The target is a nonstructural protein from Microviridae sp.

Target sequence: MKLRIYTVYDSKAEAFLPPFNAGNDALAVRSCADCLKEDTHPFARHPDDYTLFKLGEWDDTTAVYELVTPPRNLGIIGSFGDPVDSIHRIVPMKGAA

Starting minibinder, 63 residues: SEFEELFAYAESLVDEYGRTGDLEAFRRSAEELKRRIERSGVSDSDKRILKNYLSFQVRLAAS

This is the structural model for those sequences.
């Protein structure tokens, strides 16, 4: 089975959070969007500061990572679950090396 | 699930744009997919995620 590997970039800390797994990109996006419903969650408190990236896959039968280079930008997390009138908060990620 | 299938289709449009560089084709396909998303049986919250993802990716491509 291949697990998909993700991380979140915190633009204020200038660092990536510890990576996490999800079954696919859609589920990773939804789980981040669900955090927006929790008023005290950092993603909800700072909706423009966090960007979701896909790092690649991990095969549990061979223990091999298959990384995407560069990481795939899936979007700023605040843009996933807000009302349509918040569309002005969608800001492209700059500086991908 | 239908949400996962629609998201994968949205990603395939992004990938096609990455191969062709054809921004107008990407915009047209994204708008067609938004209409398909609206007709779908996924929740209103899932429809929002899908449409906002597409809008973000089109804006990123255009920048």
């Amino acid at each position: 089975m291949k697990l998909r590997i993700y991380t979140v970039y915190d633009s204020k800390a200038e660092a990536f959070l510890p990576p996490f797994n999800a079954g696919n990109d859609a589920l990773a996006v939804r789980s981040c969007a669900d955090c927006l419903k929790e008023d005290t969650h950092p993603f909800a408190r700072h909706p423009d500061d966090y960007t979701l990236f896909k790092l690649g896959e991990w095969d549990d039968t061979t223990a091999v990572y298959e990384l995407v280079t560069p990481p795939r930008n899936l979007g700023i997390i605040g843009s996933f679950g807000d009302p349509v009138d918040s569309i002005h908060r969608i800001v492209p990620m700059k500086g991908a090396a | 699930s239908e949400f996962e299938e629609l998201f994968a289709y949205a990603e395939s449009l992004v990938d096609e744009y990455g191969r062709t560089g054809d921004l107008e084709a990407f915009r047209r396909s994204a708008e067609e997919l938004k209409r398909r998303i609206e007709r779908s049986g996924v929740s209103d919250s899932d429809k929002r995620i899908l449409k906002n993802y597409l809008s973000f990716q089109v804006r990123l491509a255009a920048s």

All structures and binding effects here are computed estimates that experiments would still have to confirm.

## Step 1: Acids to amides

D15→N + D46→N in the binder gave a poorer predicted binder than the starting design, which remained the reference, the best design so far. D15 in helix 1 had formed a salt bridge with target R72, and D46 in helix 3 with target R30. N15 still hydrogen-bonded to R72, but N46 only grazed R30. Asparagine keeps aspartate's shape without its charge, so charge probably mattered at one or both sites, outweighing some new packing by binder Y53 and F56.

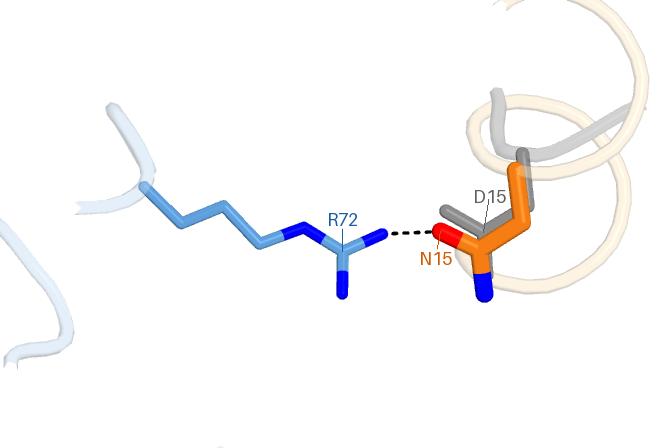
D15→N beside target R72, with the old side chain in gray, the new one in orange and the target in blue. Here and below, any dashes link polar atoms that lie close in one sampled model; the text follows the consensus of the predictions, so the two can differ.

## Step 2: Positions 11 and 56

The change was E11→L + F56→H, and the modelled hold on the target became far looser. Binder E11 had bridged to target R72 while lying against the like-charged D25, and binder F56 had rested on target G75. Leucine removed a charge and histidine brought a smaller, more polar ring. The variant could not be placed reliably, so neither swap could be singled out.

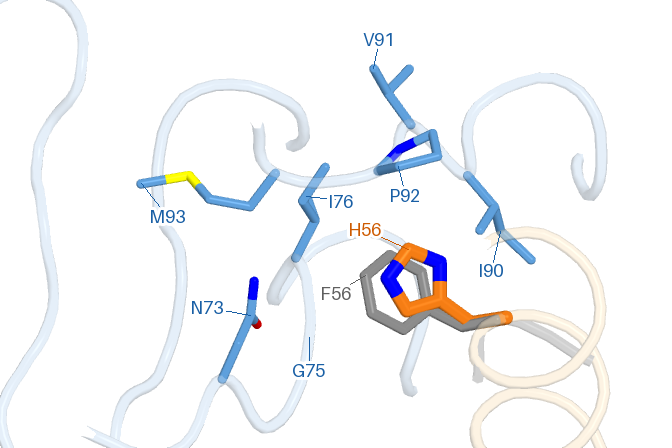
F56→H, laid onto the earlier pose, near target N73, G75, I76 and V91.

## Step 3: Positions 11 and 53

Once the binder acquired E11→R + Y53→F, the complex was predicted to be far less stable, with no trustworthy binding geometry. Arginine put a positive charge where E11 had paired with target R72, making repulsion plausible. But binder Y53, which had only brushed target R72 and L74, lost its hydroxyl at the same time and may have contributed.

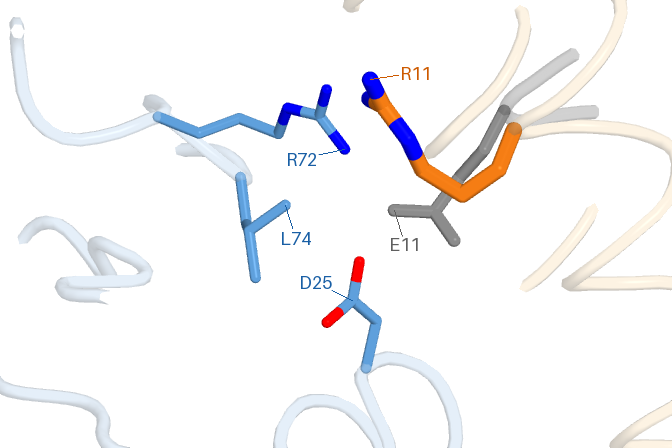
E11→R with target D25, R72 and L74.

## Step 4: A charge at position 49

When I49→E went into the binder, computed affinity fell sharply and the docking became uncertain. I49, in helix 3, had nestled against target R30 and A33. An acid near an arginine can look attractive, but arginine also has a hydrocarbon stem. Together with alanine, that stem probably offered a surface better suited to a nonpolar branch.

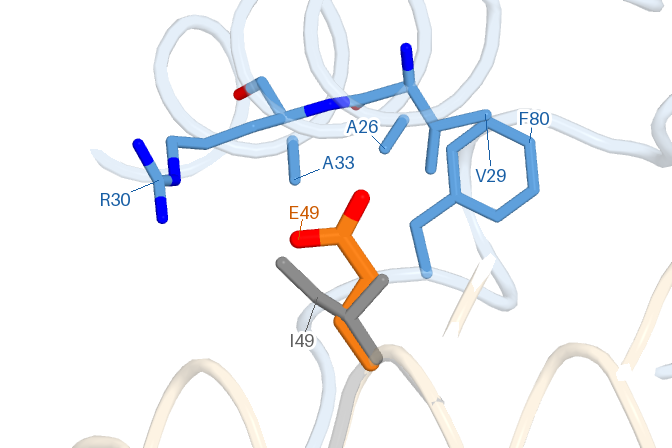
I49→E, laid onto the earlier pose, among target V29, R30, A33 and F80.

## Step 5: Methionine at position 7

Set against the reference, F7→M was predicted to bind far worse. The ring of binder F7 had covered D25, A26 and V29 on a target helix, and without it no dependable pose emerged. Methionine is also hydrophobic, which suggested that this patch needed phenylalanine's flat, rigid shape as well as its greasiness.

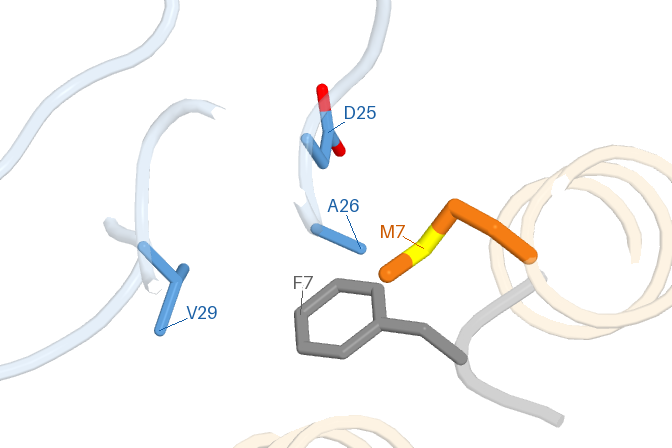
F7→M against target D25, A26 and V29.

## Step 6: Positions 4 and 56

Given E4→Y + F56→I, the variant was expected to fall far short of the reference, and its position on the target was unresolved. Binder E4 had hydrogen-bonded to target N24 and leaned on N24 and L27. Binder F56 had lain over target G75, where the lack of a side chain lets a ring approach the backbone. Either the bulky tyrosine or the branched isoleucine could have spoiled the fit.

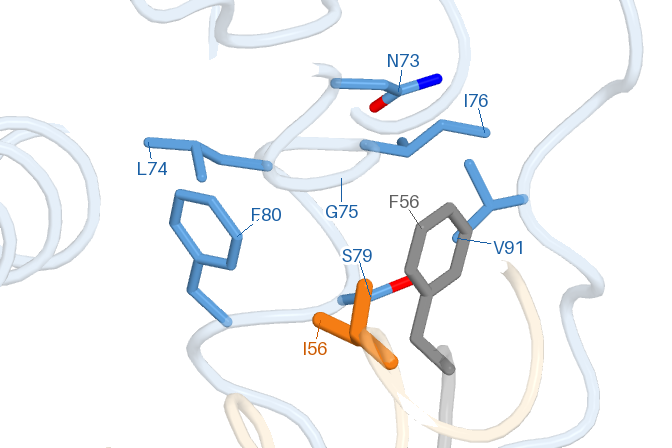
F56→I near target N73, L74, G75 and I76.

## Step 7: Replacing two serines

S45→D + S63→Q in the binder made for better predicted binding, and this became the new reference. S45 had hardly reached target K37, whereas D45 formed a salt bridge with it. Binder R48, I49 and Y53 also gained packing against target G81, F80 and L74, respectively. The binder's terminal residue 63 had no lasting contact before or after, so the bridge was the likelier explanation, though the swaps were not tested separately.

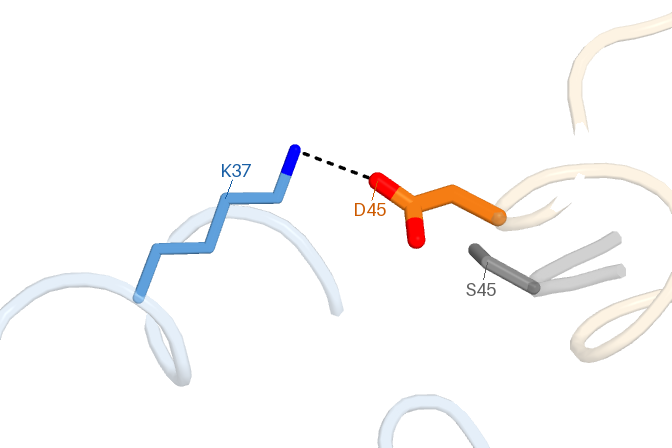
S45→D beside target K37.

## Step 8: Positions 16 and 36

The swaps were E16→A + R36→E, and the predicted hold was neither noticeably tighter nor looser. Neither binder position, in helices 1 and 2 respectively, engaged the target steadily in either form, which probably explained why altering their charges mattered little. The reference stayed.

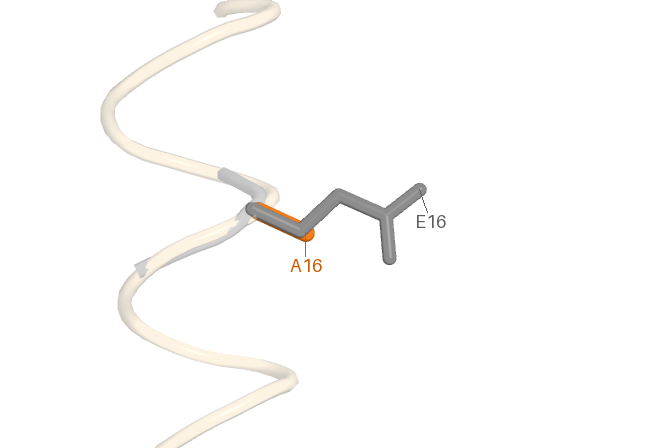
E16→A, with no target residue close enough to draw.

## Step 9: Alanine at position 35

With R35→A in the binder, the modelled complex was about as stable as before. Neither arginine nor alanine at this helix 2 site kept up any contact with the target, so there was apparently little to lose. The swap was not carried forward.

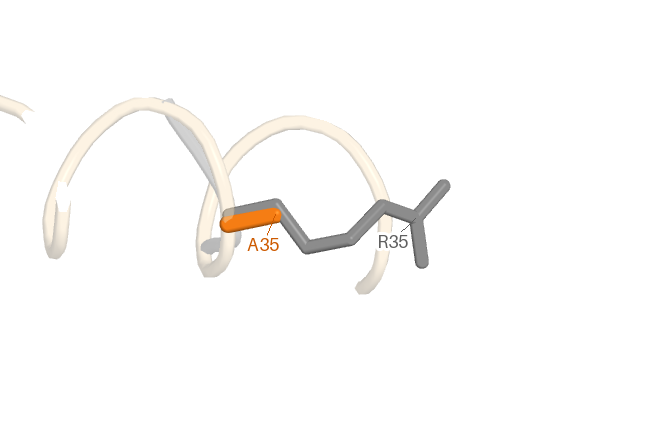
R35→A, with no target residue in drawing range.

## Step 10: Positions 3 and 18

Putting F3→Y + G18→L into the binder raised predicted affinity, and both swaps joined the reference. Y3 preserved the ring's packing against target A26 and R30 and added a hydrogen bond to the A26 backbone. L18 only skimmed target R72, but leucine favors a helix much more than glycine does and may have steadied helix 1. Either swap could have supplied the gain.

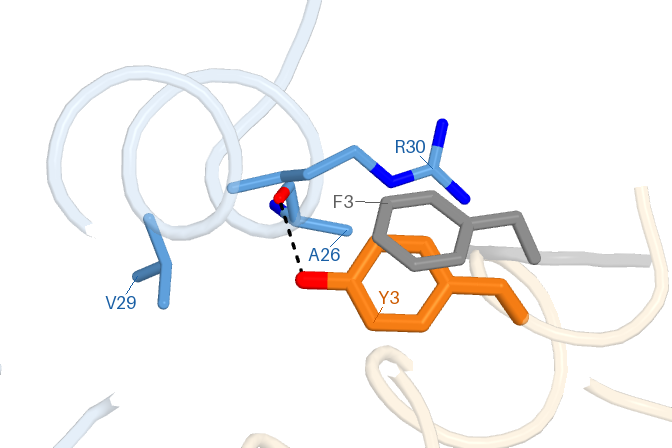
F3→Y with target A26, V29 and R30.

## Step 11: Two arginines

Compared with the updated reference, I49→R + Q57→R came out far worse in the prediction. Binder I49 had fitted against target R30, A33 and F80. R49 hydrogen-bonded to the F80 backbone but sat close to the target's positive R30 and K37.

Binder R57 kept glutamine's hydrogen bond to the target N73 backbone and added one to A97, yet came near target R72. Binder F56 and L60 also lost some packing. Repulsion and poorer fit seemingly outweighed the new bonds.

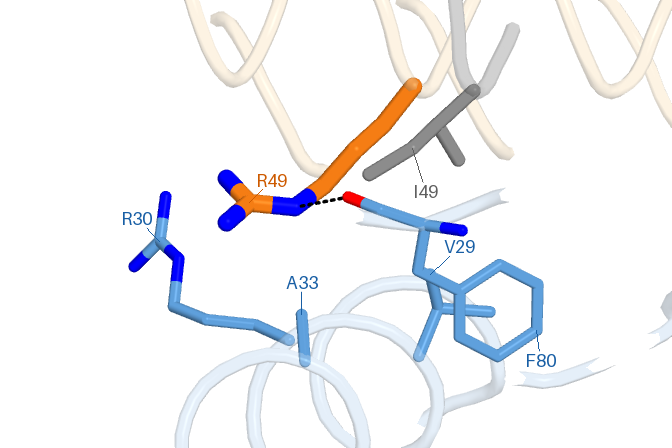
I49→R among target V29, R30, A33 and F80.

## Step 12: Threonine at position 7

Given F7→T, the binder was expected to trail the reference by a wide margin. Where phenylalanine had spanned target D25, A26 and V29, threonine reached only A26, and binder E4 lost its packing against target L27. New contacts with target V84 and V91 did not compensate. The small, polar side chain probably left too much of the patch uncovered.

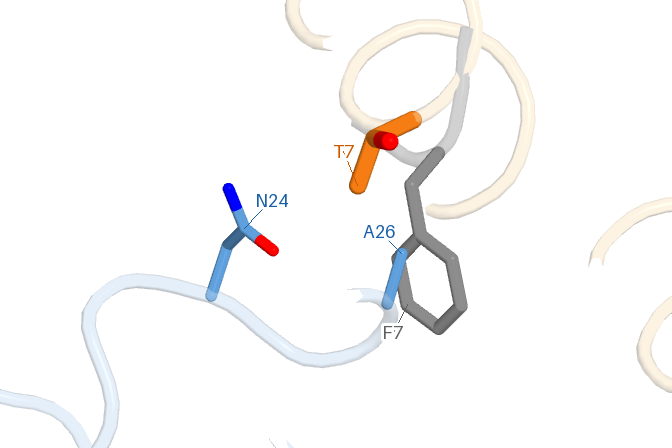
F7→T near target N24 and A26, with the old binder laid onto the new pose.

## Step 13: Positions 3 and 48

Y3→F + R48→K left the binder about on par with the reference in predicted binding, and neither swap was kept. F3 lost the hydrogen bond to the target A26 backbone but still lay against A26 and R30. Binder residue 48 moved from target D82 to G81, and helix 3 gained contacts with target V84 and I90. The tyrosine hydroxyl therefore looked dispensable, although these other changes could have masked its loss.

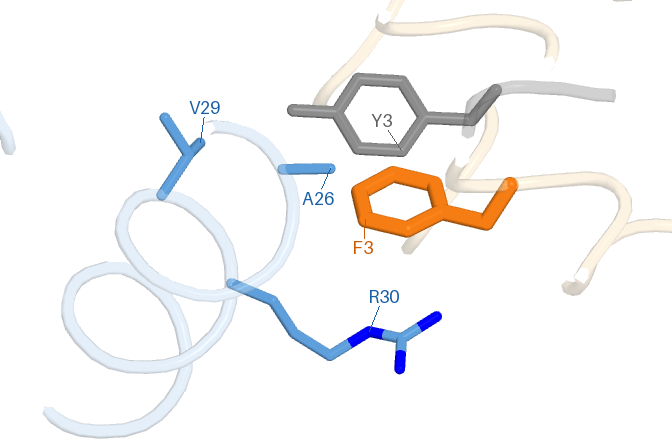
Y3→F with target A26, V29 and R30.

## Step 14: Positions 7 and 45

The change was F7→W + D45→R, and the computed grip loosened greatly, leaving no convincing pose. Tryptophan may have been too large for the place F7 occupied on target D25, A26 and V29. Arginine, meanwhile, replaced the acidic partner of target K37 with a like charge. The share due to each swap could not be separated.

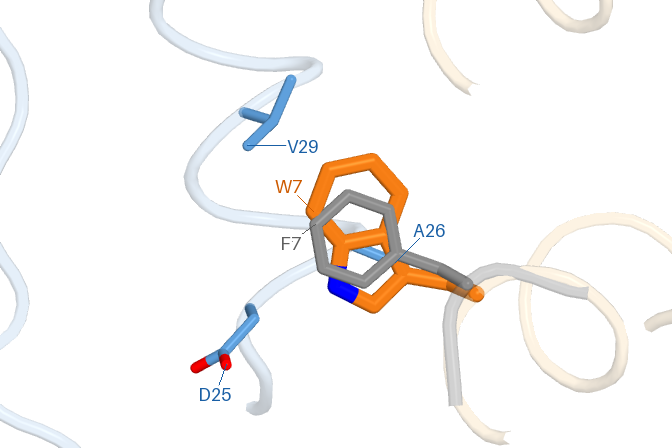
F7→W against target D25, A26 and V29.

## Step 15: Two acids in helix 3

After the binder took on F56→D + Q57→E, the complex was predicted to be less stable. F56 had covered target N73, G75 and I76, while D56 made only glancing contact with target S79. E57 lost glutamine's hydrogen bond to the N73 backbone. The binder shifted, and its Y53 and L60 let go of target L74 and N73, suggesting that this target strand was a poor match for a pair of acids.

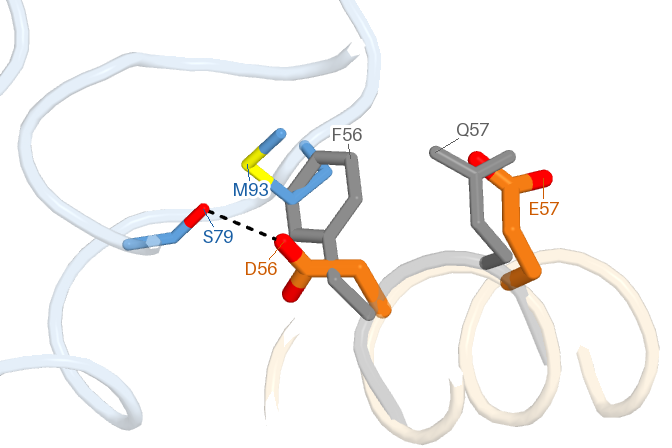
F56→D + Q57→E with target S79 and M93, the old binder laid onto the new pose.

## Step 16: Positions 45 and 49

When D45→K + I49→M went in, predicted affinity fell. Binder K45 found a salt bridge with target D34, but now sat near its former partner K37 as a like charge. Binder M49 held on to target R30 while losing A33 and F80. The new bridge apparently could not offset the repulsion, the thinner packing, or both.

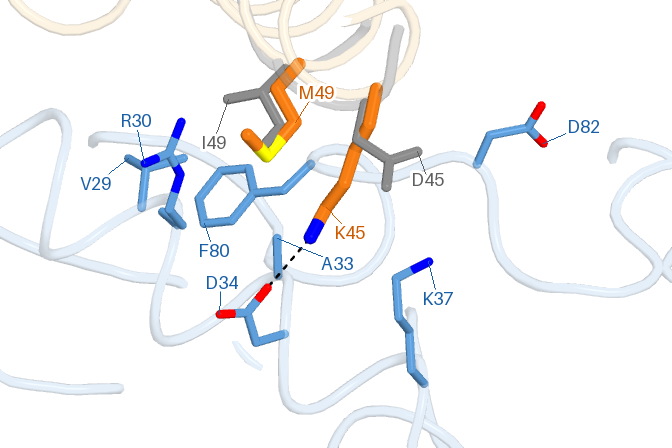
D45→K + I49→M near target R30, A33, D34, K37 and F80.

## Step 17: Alanine at position 27

Against the reference, R27→A was predicted to bind better, and the variant took its place. This helix 2 position had no persistent target contact as either residue. Elsewhere, binder K51, N52 and Q63 gained packing against target V84, I87 and V91, respectively. The effect was presumably indirect, and the contacts did not explain how it arose.

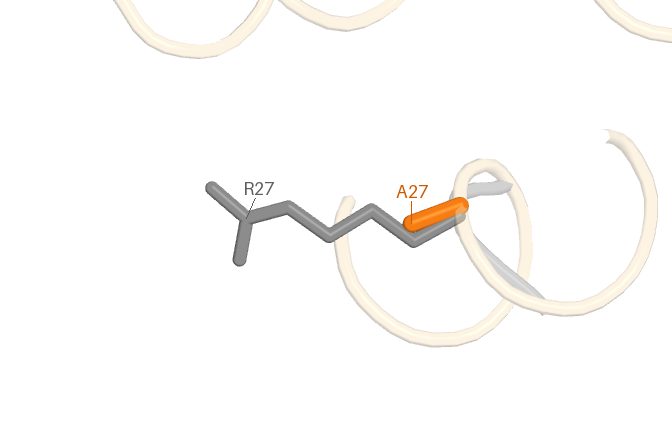
R27→A, with the old binder laid onto the new pose and no target residue near enough to draw.

## Step 18: Valine at position 57

Given Q57→V, the variant was expected to fall far below the reference. Valine's side chain could not replace glutamine's hydrogen bond to the target N73 backbone, and it made no stable contact. Binder N52 and F56 traded some contacts for others, and binder L60 came away from N73. Glutamine's reach and amide group probably helped anchor helix 3 to the target strand.

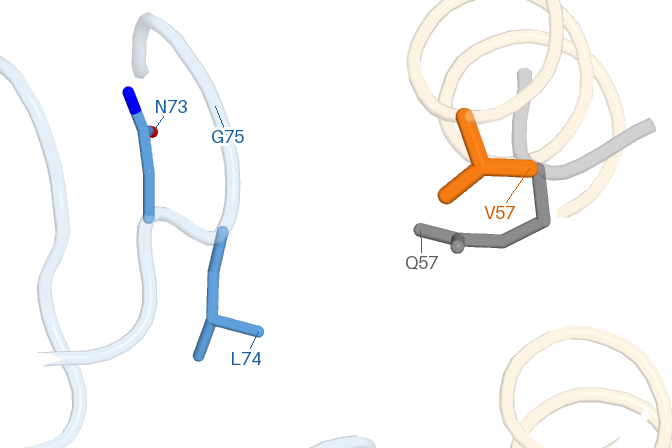
Q57→V beside target N73, L74 and G75.

## What this target wants

The best design came from step 17. It carried F3→Y + G18→L + R27→A + S45→D + S63→Q and was predicted to bind far better than the start, with a confidently modelled interface.

Final sequence: SEYEELFAYAESLVDEYLRTGDLEAFARSAEELKRRIERSGVSDDDKRILKNYLSFQVRLAAQ

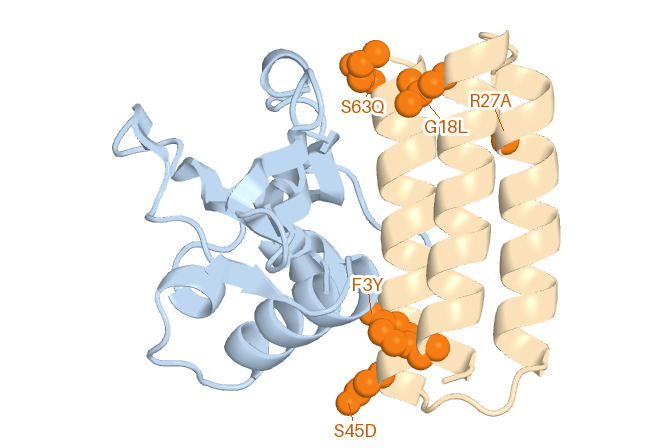
The whole final complex, with the target in pale blue, the binder in pale orange and side chains that differ from the start as orange spheres.

On the target helix, the predictions favored closely fitted nonpolar side chains. Binder position 7 called for phenylalanine over target D25, A26 and V29, with methionine and threonine each very costly alone. Binder position 49 did best as isoleucine against target R30 and A33, while position 3 appeared to accept tyrosine or phenylalanine.

Along the target strand, they favored glutamine at binder position 57, bonded to the N73 backbone, and phenylalanine at 56 over G75, although F56 was only ever changed alongside another residue. Around these patches they favored acids, with binder D15, D45 and D46 facing target R72, K37 and R30, and binder E4 and E11 left in place. That evidence also came from paired swaps.

The modelled outcomes argued against charging binder position 49, resizing the ring at 7, or placing positive side chains near the target's R30, K37 and R72. Positions away from the interface were more forgiving, and one of them, binder position 27, gave a predicted gain as alanine.